# Nanobody variants against a DUF2442 domain

The site on this DUF2442 domain-containing protein from Chlorobiaceae posed a mixed chemical problem. Its strands offered backbone groups for hydrogen bonding, while acidic, basic and hydrophobic side chains lay close together, so a residue suited to one neighbor could be at odds with the next. Every structure and binding outcome here was computed, and none was measured.

Target sequence: MKHQFIRVLAVDILDGFSLRVHFDNGTVRKINLEPILYGELYEPLRNHDFFRQVTVDEEVGTIVWPNGADFDPDLLYAWDEHIDAFAAQMHKVEQSQDR

Starting nanobody: EVQLVESGGGLVQAGGSLRLFCAASGFTSSNGLMAWLRQAPGKRREWVADIDSDGSTIYADSVKDRFTISRDNAKNTVSLQMNSLKPEDTAIYFCARINELSQGGDMFNEGRYDYWGQGTQVTVSS

This is the structural model for those sequences.
């Protein structure tokens, strides 16, 4: 069988705008989202009470907020390994969500 | 009975070091996530660091590179080495066990942890 897409199984809310994300392959990542919280969809996550409402959508296999903000699991998974590429992709995602 | 007992707190000058210990009994601490938290006067309890069963560690940004969490499986203890202490590190420090049966949760929420120690005071003078 081919491998499945990587999926998020659990999320812990840490300090600041950081999360601990648990993936279905057993990998755990600490993700600091602060540098990418731009635009109408993601800027509300800068409110800490709202940020803490993140959940795992088991059908999609990623993290989601009540306003529909989410992230590509592959981007979350590769966060620490490719910081420069992450920053560039985060800017592209934010720009694509402009009105 | 599950018990967690913290020790090693005290008064220290800024720039100094302390090592905290958490003795676990009634369970094997290496089988899951164990955490250190702290509560400064007038503030909510905040997560500081944790250590997973495979020895992986994660730290709050405020303590990264200054604090080191570790585990001694033979003694069933978890430790927190605290270096380069600042007055802002003044708090009661708690050892806790993370509830592994959930899909995660808010590390600042008491429901994320199923057992707590009673805490040890750390005071850092300027």
């Amino acid at each position: 069988m081919k491998h499945q897409f990587i999926r998020v199984l659990a999320v812990d809310i840490l300090d600041g705008f950081s999360l601990r994300v648990h993936f279905d392959n057993g990998t755990v990542r600490k993700i600091n989202l602060e540098p990418i919280l731009y635009g109408e969809l993601y800027e509300p996550l800068r409110n800490h009470d709202f940020f803490r409402q993140v959940t795992v959508d088991e059908e999609v296999g990623t993290i989601v907020w009540p306003n529909g903000a989410d992230f590509d699991p592959d981007l979350l998974y590769a966060w620490d390994e490719h910081i420069d590429a992450f920053a560039a992709q985060m800017h592209k995602v934010e720009q694509s969500q402009d009105r | 009975e599950v018990q967690l007992v913290e020790s090693g707190g005290g008064l220290v000058q800024a720039g100094g070091s302390l090592r905290l210990f958490c003795a676990a009994s009634g369970f094997t601490s290496s089988n899951g996530l164990m955490a250190w938290l702290r509560q400064a006067p007038g503030k909510r309890r905040e997560w500081v660091a944790d250590i997973d069963s495979d020895g992986s560690t994660i730290y709050a940004d405020s303590v990264k590179d200054r604090f080191t969490i570790s585990r001694d499986n033979a003694k069933n203890t978890v430790s927190l080495q605290m270096n380069s202490l600042k007055p802002e590190d003044t708090a009661i420090y708690f050892c806790a066990r993370i509830n592994e049966l959930s899909q995660g949760g808010d590390m600042f929420n008491e429901g994320r942890y199923d057992y707590w120690g009673q805490g040890t005071q750390v005071t850092v003078s300027s």

Numbering runs sequentially along each chain, with no antibody scheme. Each candidate applied swaps to the parent sequence, the best nanobody at that point. Residues belong to the nanobody unless marked as the target's.

## 1. Gly105 to Pro, Met107 to Ala

Swapping Gly105 to Pro and Met107 to Ala sharply lowered predicted affinity. These CDR3 residues had formed backbone hydrogen bonds with target Val11 and Ile13. The candidate could not be placed reliably, but proline lacks an amide hydrogen and plausibly disrupted that pairing.

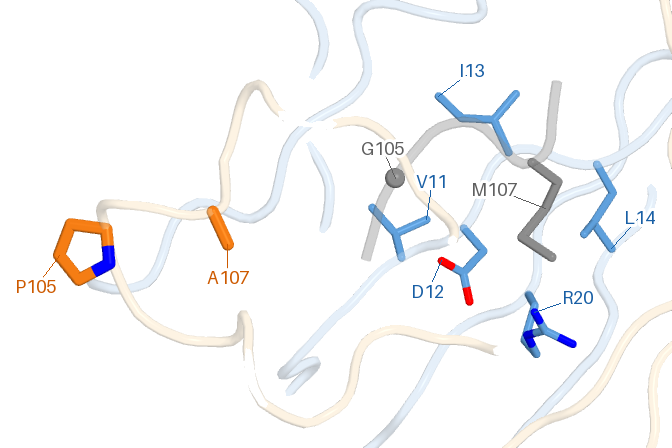
Gly105 to Pro and Met107 to Ala on the parent pose, with old side chains gray, new ones orange, and target Val11, Asp12, Ile13 and Leu14 blue. Dashes in these pictures mark polar contacts in a single prediction; the text follows the consensus of the predictions, so the two can differ.

## 2. Asp50 to Glu, Ile98 to Asp, Gly105 to Ile

Asp50 to Glu, Ile98 to Asp and Gly105 to Ile gave a large predicted loss. Asp50 in CDR2 had formed a salt bridge with target Arg20, which Ile98 in CDR3 only grazed. Isoleucine at 105 may have crowded the target strand, though no dependable model showed this.

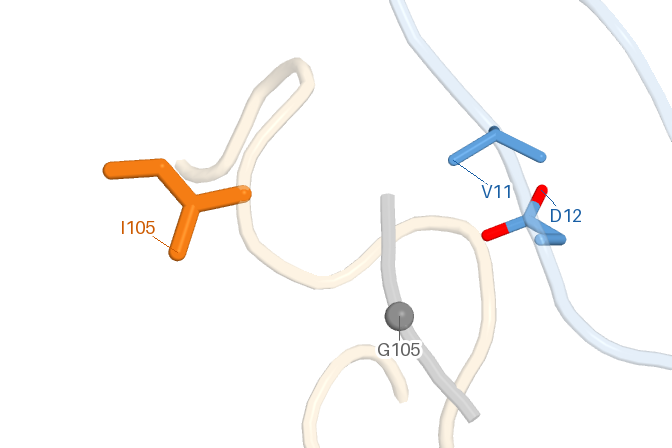
Gly105 to Ile on the parent pose, beside target Val11 and Asp12.

## 3. Ile58 to Asp, Asp106 to Ala

Ile58 to Asp with Asp106 to Ala was predicted to diminish binding greatly. Ile58 in CDR2 had rested against target Arg20 and Lys30, while Asp106 in CDR3 paired with target Arg52. Losing packing and a salt bridge together may have been costly, but the new arrangement was uncertain.

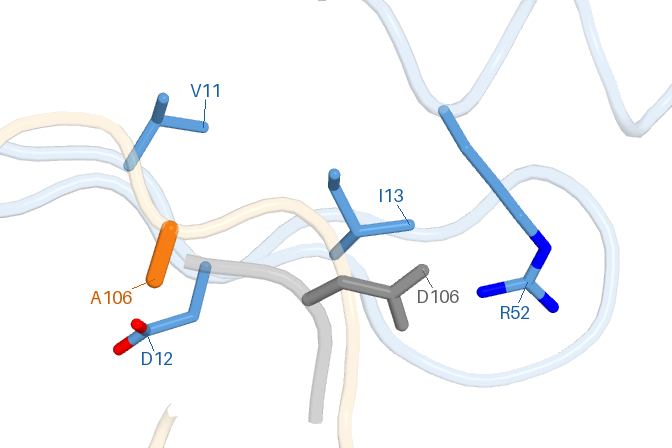
Asp106 to Ala on the parent pose, near target Ile13 and Arg52.

## 4. Glu100 to Tyr, Met107 to Val

Predicted affinity fell with the CDR3 swaps Glu100 to Tyr and Met107 to Val. Glu100 had no stable partner, whereas Met107 had lain against target Asp12, Ile13 and Leu14. Valine branches close to the backbone and may have fitted poorly, although the model was too uncertain to tell.

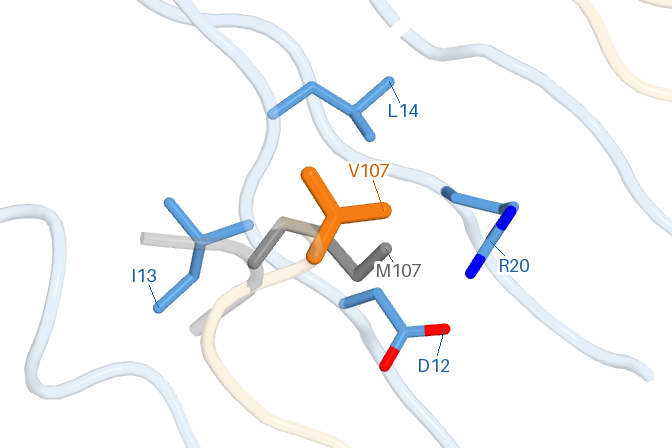
Met107 to Val beside target Asp12, Ile13 and Leu14.

## 5. Gly105 to Val, Phe108 to Thr

Gly105 to Val and Phe108 to Thr were predicted to destabilize the complex. Phe108 in CDR3 had covered target Leu14 and Asp15. Threonine offers less nonpolar surface, and valine adds bulk beside the backbone pairing. Without a trustworthy pose, either explanation remained possible.

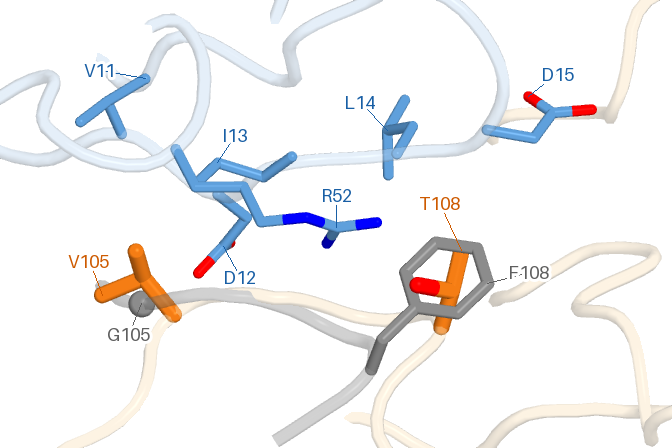
Gly105 to Val and Phe108 to Thr along target Val11 through Asp15.

## 6. Asp106 to Ala, Met107 to Ala, Gly111 to Glu

Predicted affinity rose with Asp106 to Ala, Met107 to Ala and Gly111 to Glu, and this candidate became the parent sequence. Ala106 gave up the salt bridge to target Arg52, Ala107 kept only the backbone bond to target Ile13, and Glu111 in CDR3 found no lasting partner.

Elsewhere, Leu33 met target Val28, and framework Arg44 no longer sat near the like-charged target Arg52. These adjustments may have helped, since contacts at the swapped positions did not explain the gain.

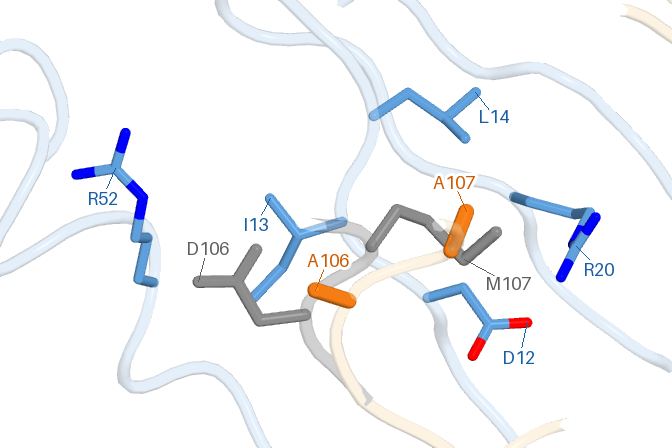
Asp106 to Ala and Met107 to Ala near target Ile13, Leu14 and Arg52.

## 7. Asp50 to Gln, Asp52 to Ser, Arg112 to Asn

A large predicted loss followed Asp50 to Gln, Asp52 to Ser and Arg112 to Asn. Asp50 and CDR3's Arg112 had formed salt bridges with target Arg20 and Asp12, respectively, and Asp52 in CDR2 had hydrogen-bonded to the backbone of target Val28. No reliable pose emerged, perhaps because both charge pairs were removed.

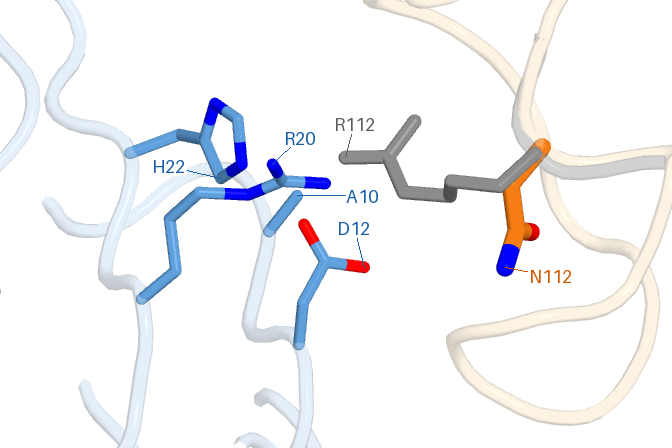
Arg112 to Asn on the parent pose, with target Asp12, Arg20 and His22.

## 8. Leu33 to Arg, Asp50 to Gly

With Leu33 to Arg and Asp50 to Gly, predicted affinity fell steeply. Leu33 in CDR1 had made a hydrophobic contact with target Val28. Adding a positive charge while removing the acidic partner of target Arg20 may have caused repulsion, though the placement was unresolved.

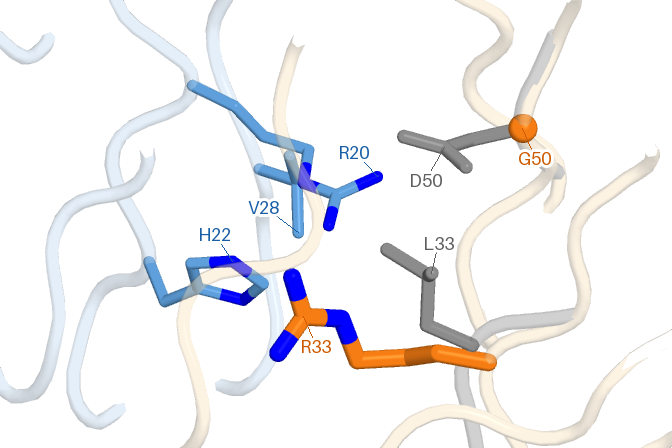
Leu33 to Arg and Asp50 to Gly on the parent pose, near target Arg20, His22 and Val28.

## 9. Ile58 to Leu, Gly105 to Ala, Tyr113 to Trp

Ile58 to Leu, Gly105 to Ala and Tyr113 to Trp were predicted to destabilize the complex severely. Tyr113 in CDR3 had hydrogen-bonded to target Arg20, and tryptophan lacks its hydroxyl. Altered branching at 58 or even a methyl group at 105 could also have interfered, and no credible pose separated these possibilities.

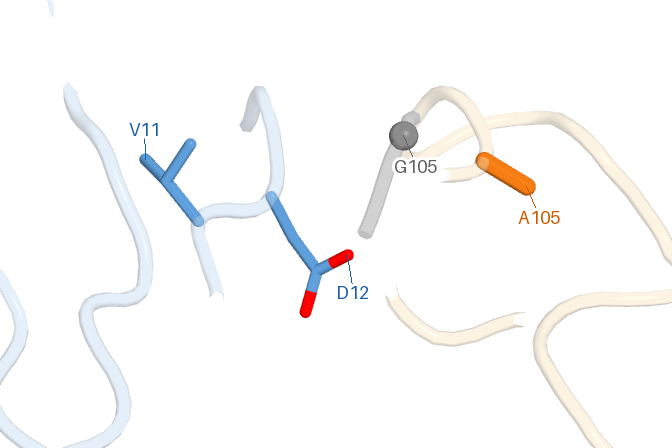
Gly105 to Ala on the parent pose, beside target Val11 and Asp12.

## 10. Asp52 to Ile, Ala106 to Asp

Asp52 to Ile and Ala106 to Asp were predicted to boost binding, and both were carried forward. Ile52 lost the hydrogen bond to target Val28 but stayed against it, now as a hydrophobic partner. Asp106 restored the salt bridge to Arg52 on a target helix. Either match could have contributed.

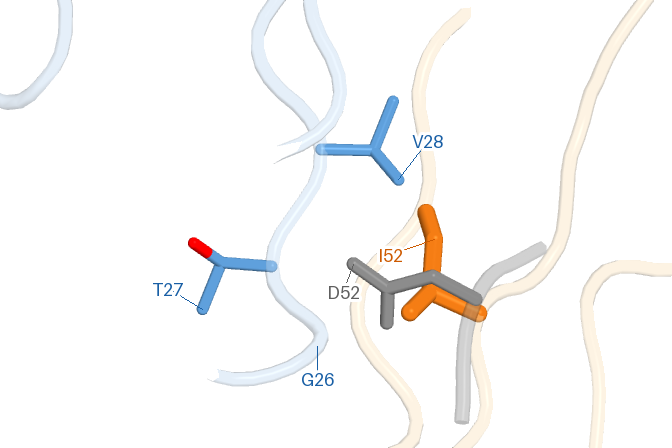
Asp52 to Ile beside target Gly26, Thr27 and Val28.

## 11. Ile58 to Ser, Asp106 to Met

Swapping Ile58 to Ser and Asp106 to Met produced a large predicted loss. The new contacts were unclear, but serine offers little surface to target Arg20 and Lys30, and neutral methionine cannot form a salt bridge with target Arg52.

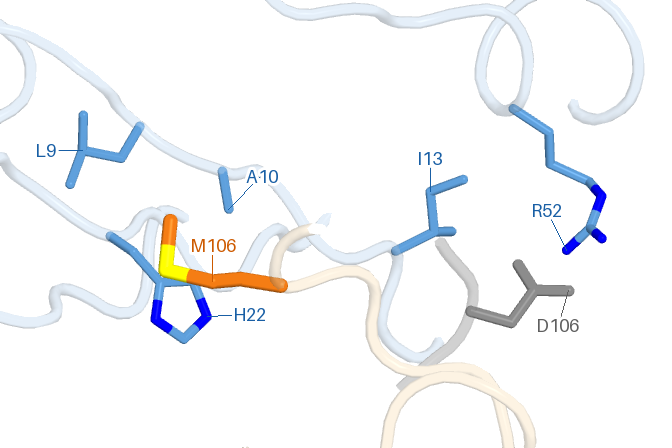
Asp106 to Met on the parent pose, near target Ile13 and Arg52.

## 12. Tyr59 to Gln, Tyr113 to Gln

Predicted affinity dropped sharply after Tyr59 to Gln and Tyr113 to Gln. The backbone of Tyr59 in CDR2 had hydrogen-bonded to target Lys30, and Tyr113 to target Arg20. Glutamine can also make hydrogen bonds, so the rings may have supplied reach or loop support. No dependable structure was available to check this.

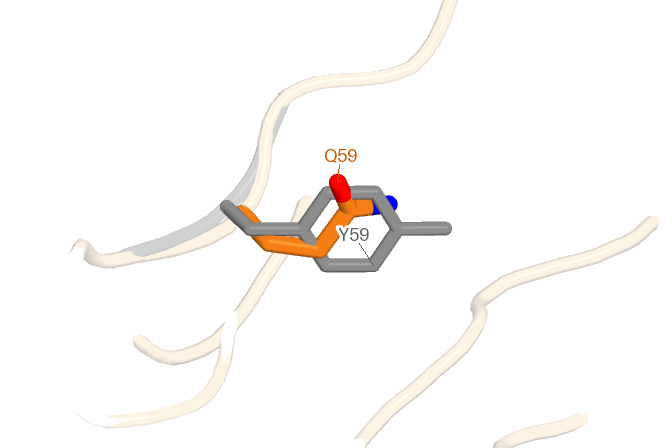
Tyr59 to Gln on the parent pose, with no target residue near enough to draw.

## 13. Ser53 to Tyr, Gly104 to Trp

Ser53 to Tyr and Gly104 to Trp were predicted to diminish binding greatly. Tyr53 in CDR2 made fuller contact with target Gly26, while Trp104 in CDR3 only brushed target Val11, Asp12 and Val54. Phe108 gained packing, and Arg112 lost a hydrogen bond to target His22. These changes hardly explained so large a loss, though tryptophan may have strained the loop.

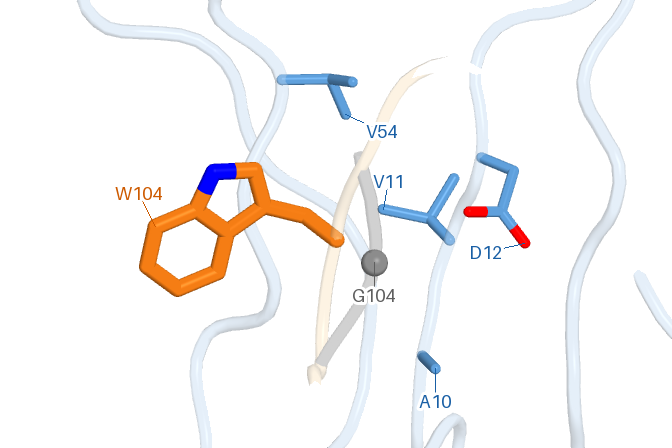
Gly104 to Trp near target Ala10, Val11, Asp12 and Val54.

## 14. Ser53 to Asn, Ile58 to Glu, Tyr59 to Glu

Ser53 to Asn, Ile58 to Glu and Tyr59 to Glu left predicted affinity about level, and the parent sequence was kept. In a shifted pose, Asn53 hydrogen-bonded to the backbone of target Val28, while Glu58 met target Leu14 and formed a salt bridge with target Lys30. Position 59 lost its hydrogen bond and framework Trp47 left target Leu14, possibly offsetting those additions.

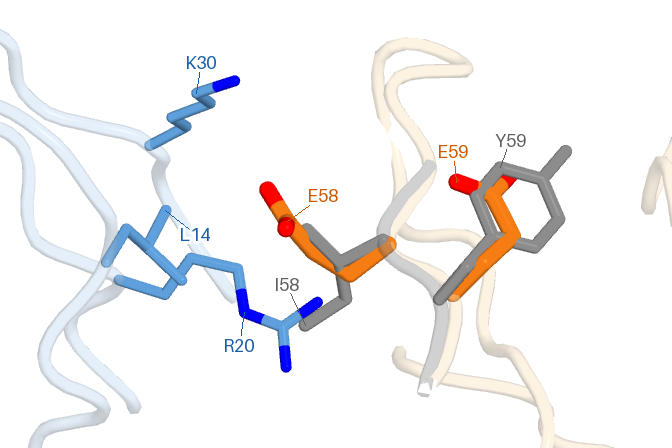
Ile58 to Glu and Tyr59 to Glu near target Leu14, Arg20 and Lys30, with the parent overlaid on the new pose.

## 15. Ile58 to Asp, Ala107 to Met

Ile58 to Asp with Ala107 to Met gave a predicted gain, and both entered the parent sequence. The pose shifted, and Asp58 formed salt bridges with target Arg20 and Lys30, complementing charges that isoleucine had merely rested against. Met107 kept the backbone bond to target Ile13 and added contact with target Asp12.

Asp58 had also appeared in candidate 3, which lacked Ile52, Asp106 and Glu111, so its value probably depended on the surrounding sequence.

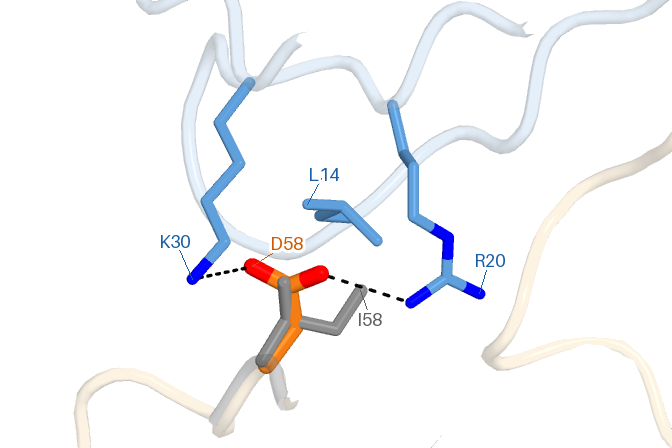
Ile58 to Asp near target Leu14, Arg20 and Lys30, with the parent overlaid on the new pose.

## 16. Gly105 to His, Asp106 to Trp

Gly105 to His and Asp106 to Trp were predicted to destabilize the complex strongly. Bulky rings replaced the glycine paired with the target strand and the acid paired with target Arg52. Crowding and lost charge were plausible causes, but the pose was uncertain.

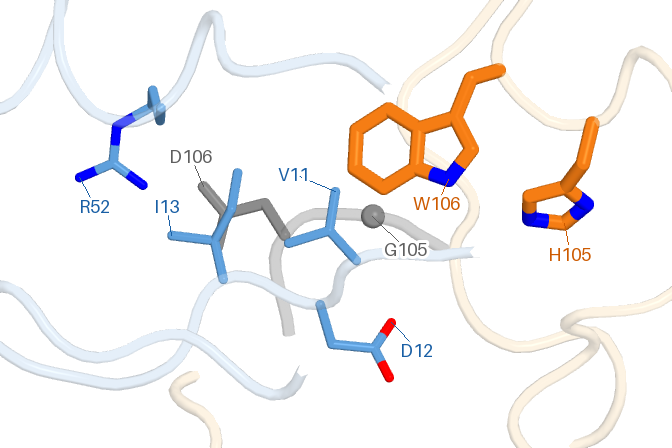
Gly105 to His and Asp106 to Trp on the parent pose, near target Val11, Ile13 and Arg52.

## What the predictions favored

Candidate 15 was the best overall, with a large predicted gain over the start and an interface modelled with moderate confidence. Its net swaps were Asp52 to Ile, Ile58 to Asp and Gly111 to Glu.

Final nanobody: EVQLVESGGGLVQAGGSLRLFCAASGFTSSNGLMAWLRQAPGKRREWVADIISDGSTDYADSVKDRFTISRDNAKNTVSLQMNSLKPEDTAIYFCARINELSQGGDMFNEERYDYWGQGTQVTVSS

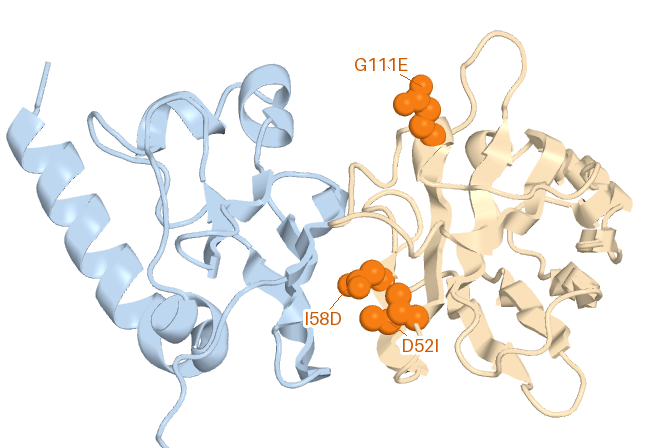
The final complex, with the target pale blue, the nanobody pale orange, and side chains differing from the start as orange spheres.

The predictions favored a CDR3 that paired its backbone with target Val11 and Ile13 through Gln103, Gly105 and position 107, where methionine and alanine could both keep the bond. Around it they favored complementary charges: Asp50 and Asp58 facing target Arg20, Asp58 also reaching target Lys30, Asp106 facing target Arg52, and Arg112 facing target Asp12. Hydrophobic Trp47 and Ile52 covered target Leu14 and Val28.

The clearest things to avoid were any side chain at 105 and any replacement of Asp50 or Tyr113, all of which consistently accompanied predicted losses, as did bulky residues at 104 or 106. Because every candidate combined swaps, these preferences remained inferences.